How does a small protein hold on to a surface of strands and loops where greasy side chains lie among glycines and charged groups? It has to cover the nonpolar parts while leaving each charge with a partner or access to water. A cupin type-2 domain-containing protein poses this problem for a 68-residue minibinder. Every structure and outcome here is computed rather than measured, with each mutation's effect inferred from the modelled interface.

Target sequence: MFVYNNDIQLEDLGDGISRKVLAHNDNMMAVEVHFEKGAIGAMHNHPHEQLTYVLSGAFEFTIGDEIKIVKAGDTMYKEPSIEHGCVCLEAGVLLDNFTPMRKDFI

Starting binder: QTLAEKFKGMSAAEKRILLRALAEAGVFSERAVRGLEKQPEFFTESLLESLSPEEQERTAREFARLRQ

Predicted starting complex, target first:
Amino acid sequence: MFVYNNDIQLEDLGDGISRKVLAHNDNMMAVEVHFEKGAIGAMHNHPHEQLTYVLSGAFEFTIGDEIKIVKAGDTMYKEPSIEHGCVCLEAGVLLDNFTPMRKDFI
Amino acid sequence: QTLAEKFKGMSAAEKRILLRALAEAGVFSERAVRGLEKQPEFFTESLLESLSPEEQERTAREFARLRQ
């Protein structure tokens, strides 16, 4: 399966955040999340494991009780149901990988 | 003294004025400011440290104006 980024339109989620659902099957899903400076990923949790790669920009992430700054090239693992959120320090893009897939995004 | 250095000493009311100043200065969009107003735990010293010198100056000017 090939999924070409330029064939996918950004979905505006509001509050300075937009999303592209990329390649997926029932077991895994890749998602780009685009943030403008100052936009927040609200604190939330979900049962899906999540592995995030910072494609660009800089973010201050809260994962459970840890708060850290991550930049392009850095990764984060979010265990099932862990509370997490962030604020975008420099406009950028996260590559979120979920297992199993986020059915609520399609 | 930078806005980041002053931040820990600010009241909640002053922090709300500072968020408005960031919008008025054009540093954050109105939609980013609304998000930070809803979840102020994300309005942090690190976010203020991320400002360029020019953004810092514009924001400080608006902050002073709005407090008058």

At the outset, binder L36, F42 and L47 cover a nonpolar patch that includes target I40, M43, V87 and L89. Around it, binder S29 and R31 pair with target E36, and binder T44 and S46 with target E60. Each round mutates the current lead, the best design so far.

In round 1, which way does S46A move binding?

Result: Predicted binding stays about level, and the current lead stands. Binder S46, in helix 4, hydrogen-bonds to target E60, whereas alanine has no hydroxyl and only grazes target E60, I69 and L89. That bond appears dispensable, perhaps because binder T44 also engages the glutamate.

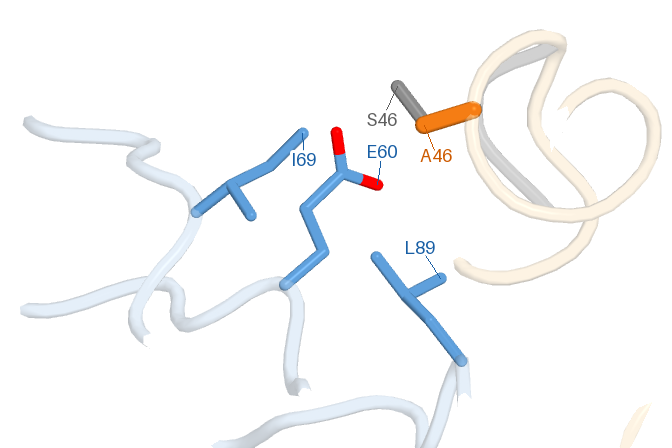
S46A is shown with the old side chain in gray, the new one in orange, and target E60, I69 and L89 in blue. Only one of the repeated predictions is pictured each time, with dashes for its possible hydrogen bonds; only those that persist from model to model count as bonds in the text.

In round 2, do L36R and L47V weaken or strengthen the binder's grip?

Result: They greatly weaken the predicted grip and are dropped. Binder L36, in helix 3, rests on target I40, and binder L47, in helix 4, on target V87 and L89. The variant cannot be placed reliably, so its contacts are unknown. Either a charge or a shorter side chain could spoil this nonpolar packing.

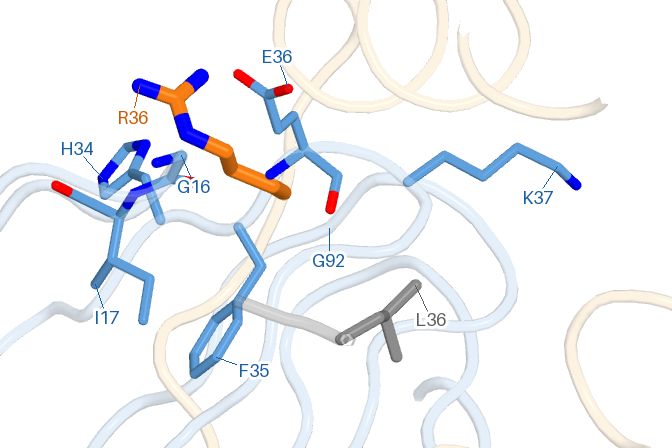
L36R is overlaid on the earlier pose, with target residues including G16, I17, F35 and E36.

In round 3, does F7A improve, impair or maintain binding?

Result: It improves predicted binding and joins the current lead. Neither phenylalanine nor alanine at this helix 1 position keeps a contact with the target, so the contacts do not explain the gain.

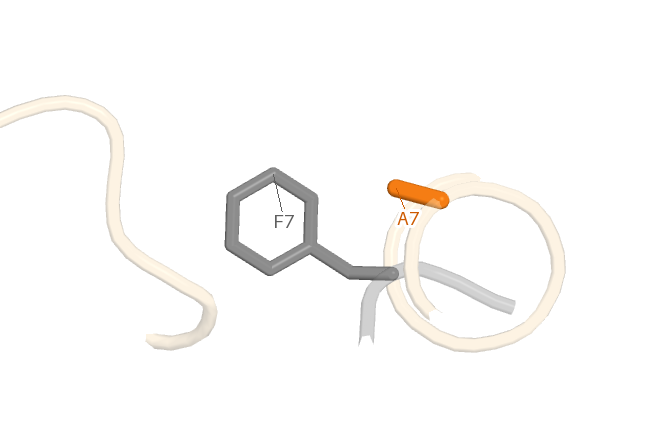
F7A is shown with no target residue near enough to draw.

In round 4, what direction does binding take with A12P?

Result: Essentially no change is predicted, and the mutation is not kept. Binder position 12, in helix 2, makes no lasting contact with the target as either alanine or proline.

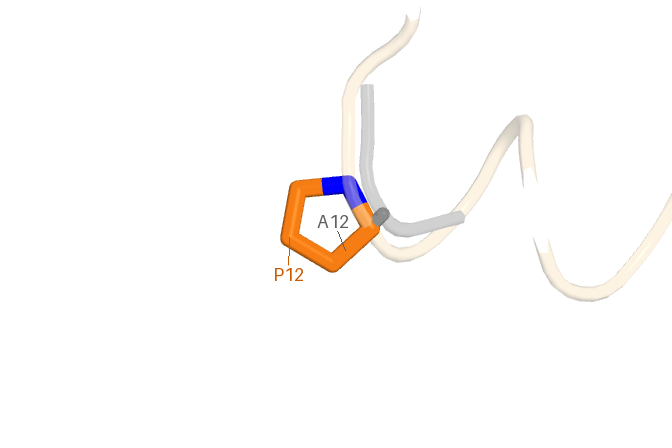
A12P is shown with no target residue within drawing range.

In round 5, do R31L, L36F and L47P loosen or tighten the grip?

Result: The modelled grip loosens sharply, and none is kept. In the current lead, binder R31 in helix 3 forms a salt bridge with target E36, while the leucines cover target G38, I40, V87 and L89. No dependable arrangement emerges for the variant. Proline may disrupt helix 4, but its effect cannot be separated from the others.

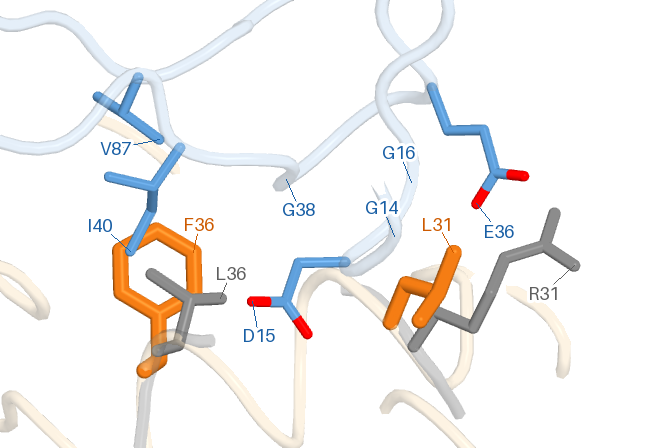
R31L and L36F are overlaid on the earlier pose near target D15, E36, G38 and I40.

In round 6, are F28H, L36Q and L51M likely to help, harm or preserve binding?

Result: They are predicted to harm it severely and are discarded. Binder F28, in a loop, lies against target K37 and G38, binder L36 meets target G38 and I40, and binder loop residue L51 brushes target K37. The variant's placement is uncertain. Histidine and glutamine are more polar than the residues they replace, which may undermine packing.

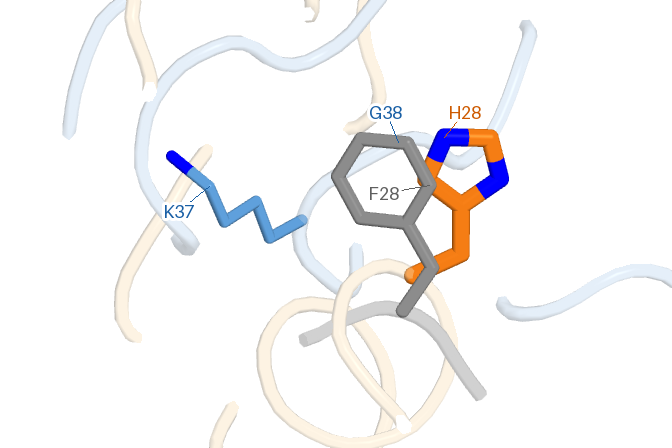
F28H is overlaid on the earlier pose beside target K37 and G38.

In round 7, which way does binding shift with F42M, L51D and E55W?

Result: Predicted binding deteriorates greatly, leaving the current lead in place. From its loop, binder F42 spreads across target I40, M43, G85, C86 and V87, while binder L51 and helix 5 residue E55 only skim target K37. The new contacts cannot be assigned. Flexible methionine may be a poor substitute for a flat ring, though the other mutations could contribute.

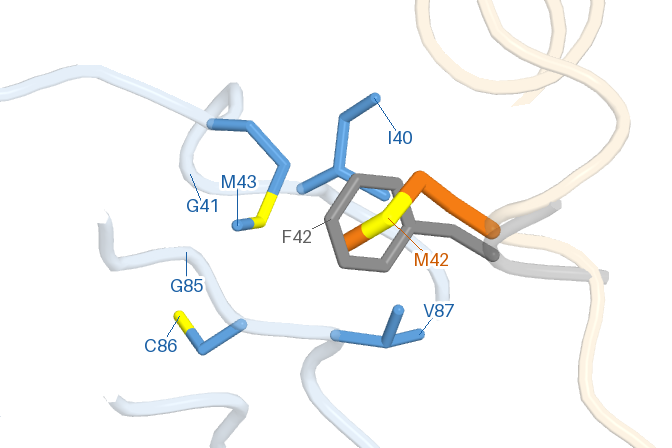
F42M is shown among target I40, M43, C86 and V87.

In round 8, is the grip weaker or stronger with A32I and F42D?

Result: It is predicted to be far weaker, so neither is retained. Binder A32, in helix 3, sits against target G38, and binder F42 covers the nonpolar patch. The variant has no trustworthy bound position. Burying aspartate's charge on that patch would probably be costly, and isoleucine's share is unknown.

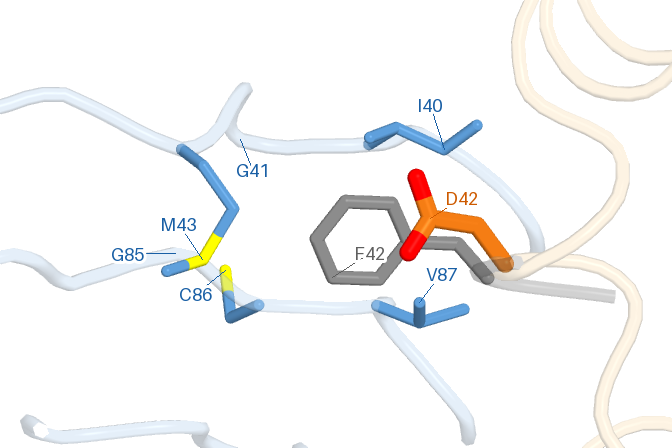
F42D is shown with target I40, M43, C86 and V87.

In round 9, do V27D and S46H improve, impair or maintain binding?

Result: They impair predicted binding and are set aside. Binder loop position 27 grazes target K37 before and after. Histidine keeps the hydrogen bond to target E60 and adds packing against target E60 and I69. Elsewhere, binder E55 gains a salt bridge to target K37, but binder K38 loses its bridge to target D15 and binder Q39 leaves target A42. These losses may outweigh the gains.

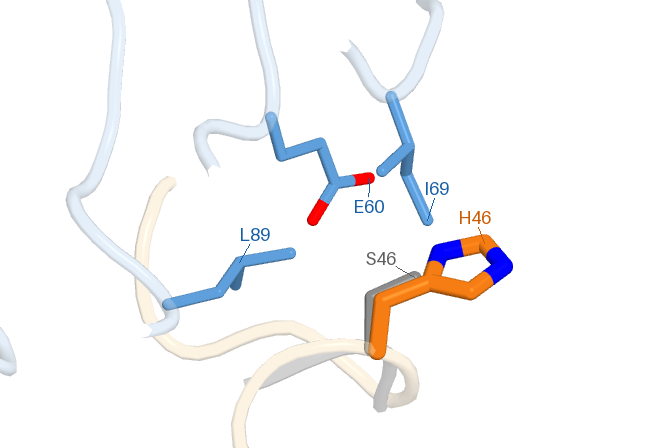
S46H is shown beside target E60, I69 and L89.

In round 10, does binding move up or down with S29T, F42V and S50I?

Result: Predicted binding falls steeply, and the current lead stays. Binder S29, in a loop, hydrogen-bonds to target E36, and binder S50, in helix 4, to target K37 and the backbone of target L89. The variant's contacts are unresolved. Isoleucine lacks serine's hydroxyl, and valine offers the nonpolar patch less surface than phenylalanine, so several causes are plausible.

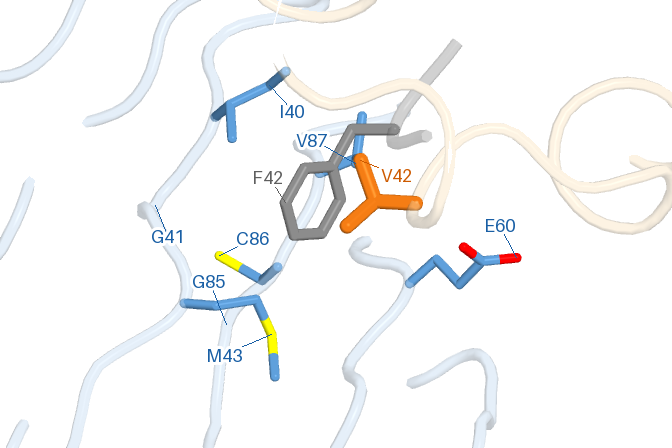
F42V is shown with target I40, M43, E60 and V87.

In round 11, do R31M, L47F and L51V weaken or strengthen the hold?

Result: They weaken the computed hold drastically and go no further. They replace the binder's salt bridge partner for target E36, its leucine on target V87 and L89, and a light contact with target K37. A rigid ring may fit poorly at binder position 47, but without a reliable complex or separate tests this is conjecture.

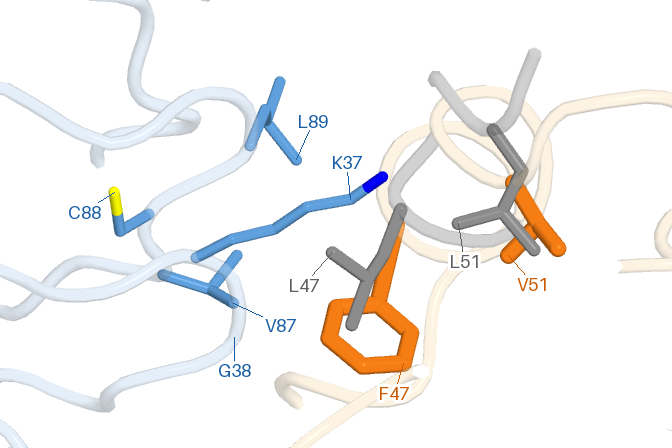
L47F and L51V are shown near target K37, V87 and L89.

In round 12, should K38N, F42T and L51Q raise, lower or maintain binding?

Result: They are expected to lower it greatly and are dropped. Binder K38, in helix 3, forms a salt bridge with target D15 that neutral asparagine cannot make. Small, polar threonine seems ill suited to the patch around target I40 and V87, while binder L51 has only a glancing contact to lose. Where the variant sits is unclear.

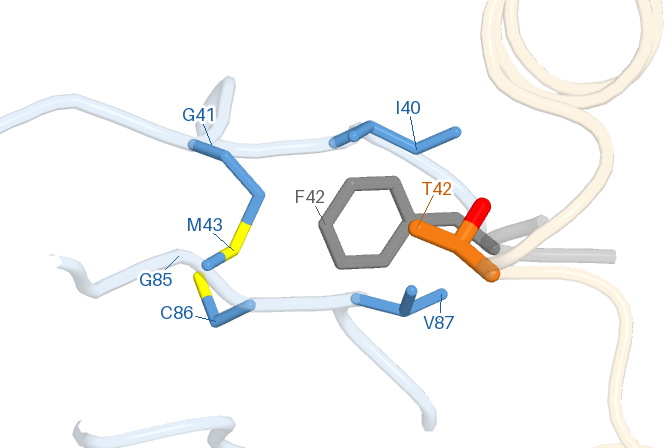
F42T is shown among target I40, M43, C86 and V87.

In round 13, which direction does binding take with F28W?

Result: Predicted binding deteriorates sharply, so phenylalanine stays. Binder F28 lies against target K37 and G38, but with tryptophan no convincing complex forms. Since this mutation comes alone, it suggests that being aromatic is not enough, and that the ring's size or shape matters against this stretch of strand.

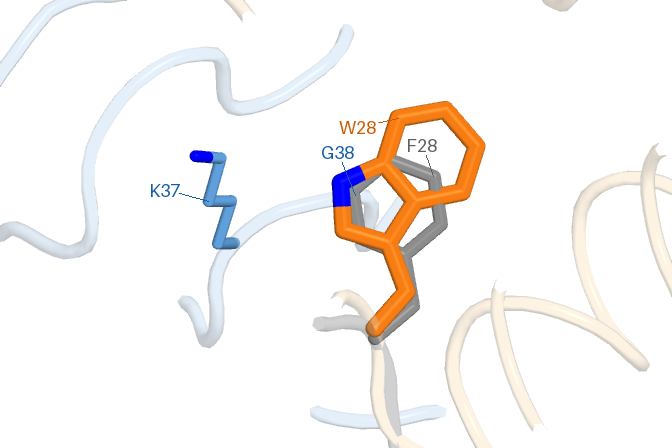
F28W is shown beside target K37 and G38.

In round 14, do K6M and Q39K loosen or tighten the grip?

Result: They tighten the predicted grip, and both enter the current lead. Binder Q39, in a loop, rests on target A42, and lysine reaches target I40 as well, perhaps using its long hydrocarbon stem. Binder position 6, in helix 1, has no stable target contact either way, yet neither mutation can be credited alone. The gain comes despite the loss of the salt bridge between binder K38 and target D15.

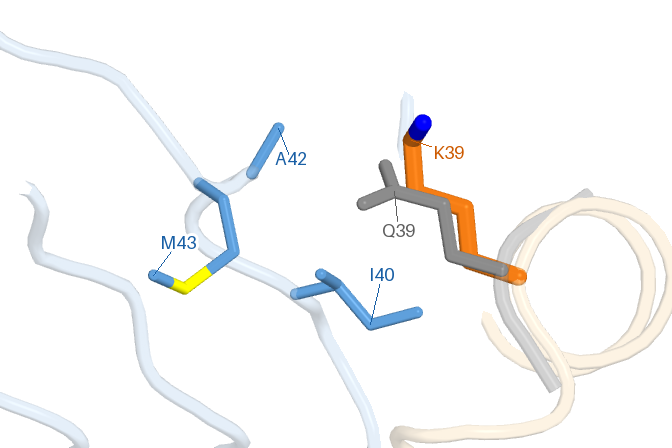
Q39K is shown with target I40, A42 and M43.

In round 15, do R31H, A32F and F42V improve, impair or maintain binding?

Result: They severely impair predicted binding and are discarded. In the current lead, binder R31 bridges to target D12 and E36, binder A32 meets target G38, and binder F42 covers the nonpolar patch. The variant cannot be positioned with confidence. Phenylalanine may crowd the strand, and valine may leave the patch underfilled.

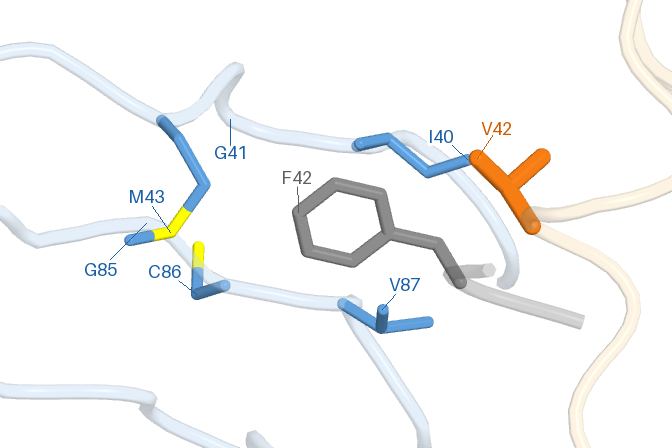
F42V is shown against target I40, M43, C86 and V87.

In round 16, which way do K39R, F42W and L47E move binding?

Result: Modelled binding drops a long way, and none is carried forward. The original binder residues all lie on nonpolar side chains, including target I40, A42, M43, V87 and L89, and the variant's contacts are uncertain. Glutamate's charge beside target V87 and L89 is a plausible liability, as is tryptophan's bulk.

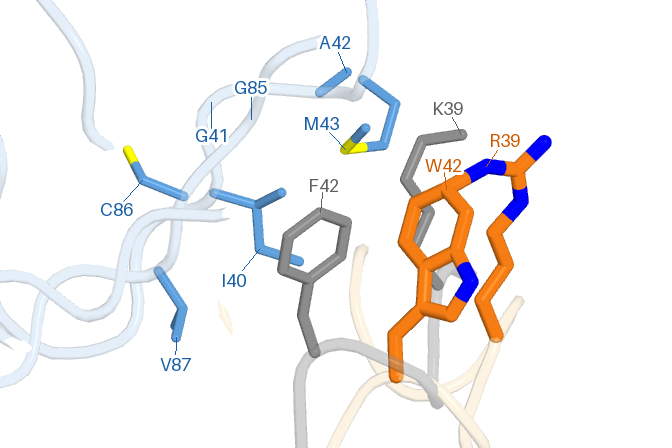
F42W and K39R are overlaid on the earlier pose near target I40, A42, M43 and V87.

In round 17, do R31Q, A32V and E62I weaken or strengthen the grip?

Result: They strengthen the predicted grip, and all join the current lead. Binder position 31 trades salt bridges with target D12 and E36 for hydrogen bonds to target E36 and the backbone of target D15 and G16. Glutamine's amide both donates and accepts, which may suit this loop. Binder V32 extends alanine's contact with target G38 to target E36 and A39.

Binder position 62, in helix 5, has no persistent target contact before or after. Elsewhere, binder S46 gains packing on target L89 and binder S50 a backbone hydrogen bond to target K37, while binder L47 leaves target V87. The credit belongs to the set as a whole.

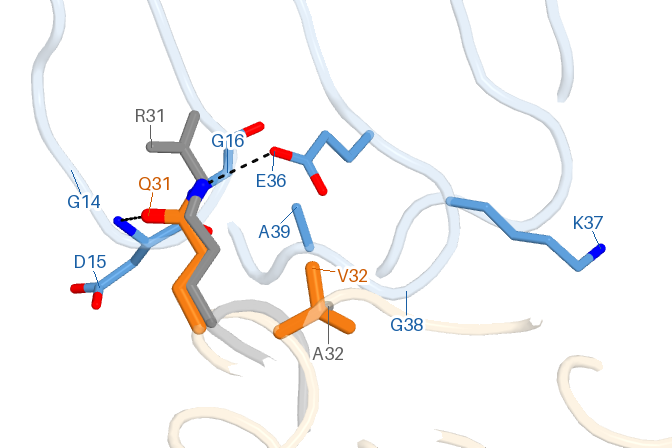
R31Q and A32V are shown with target D15, G16, E36, G38 and A39.

In round 18, does T44S help, harm or maintain binding?

Result: It roughly maintains predicted binding and is not adopted. Binder T44, in a loop, both hydrogen-bonds to target E60 and leans against it. Serine keeps only the bond, so threonine's methyl group seems to add little.

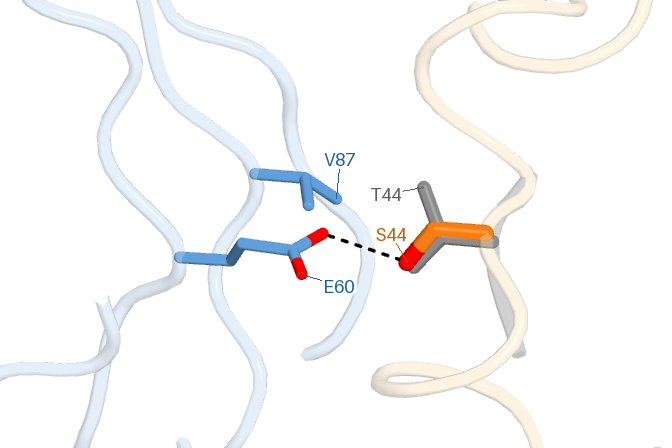
T44S is shown beside target E60 and V87.

The best design overall comes from round 17 and carries K6M, F7A, R31Q, A32V, Q39K and E62I. It is predicted to bind far better than the start, with a confidently modelled interface.

Final binder: QTLAEMAKGMSAAEKRILLRALAEAGVFSEQVVRGLEKKPEFFTESLLESLSPEEQERTARIFARLRQ

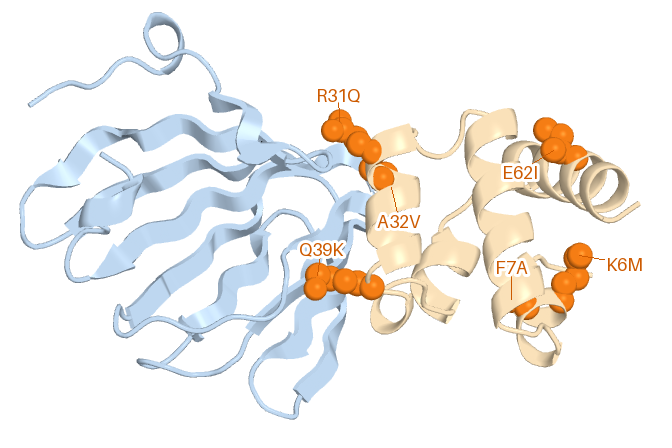
The final complex shows the target in pale blue and the binder in pale orange, with side chains that differ from the start as orange spheres.

What does this target want from a binder?

The predictions favor a closely fitted nonpolar centre: binder F42 on target I40, M43, C86 and V87, binder L36 on target I40, binder L47 on target G38 and L89, and binder F28 on target K37 and G38. Every variant altering these residues fares far worse, although only F28 is tested alone.

Around that centre, they favor hydrogen bonding from binder S29 and Q31 to target E36, from binder Q31 to the target's loop backbone, and from binder S50 to target K37 and L89. Binder V32 and K39 add packing, though like Q31 they arrive alongside other mutations. Near target E60, small side chains suffice, with serine tolerated at binder position 44 and alanine at 46. Alanine at binder position 7 helps without any steady contact.

The predictions argue against tryptophan at binder position 28 and, less directly, against putting charge, polarity, proline or a different size of side chain into the nonpolar centre.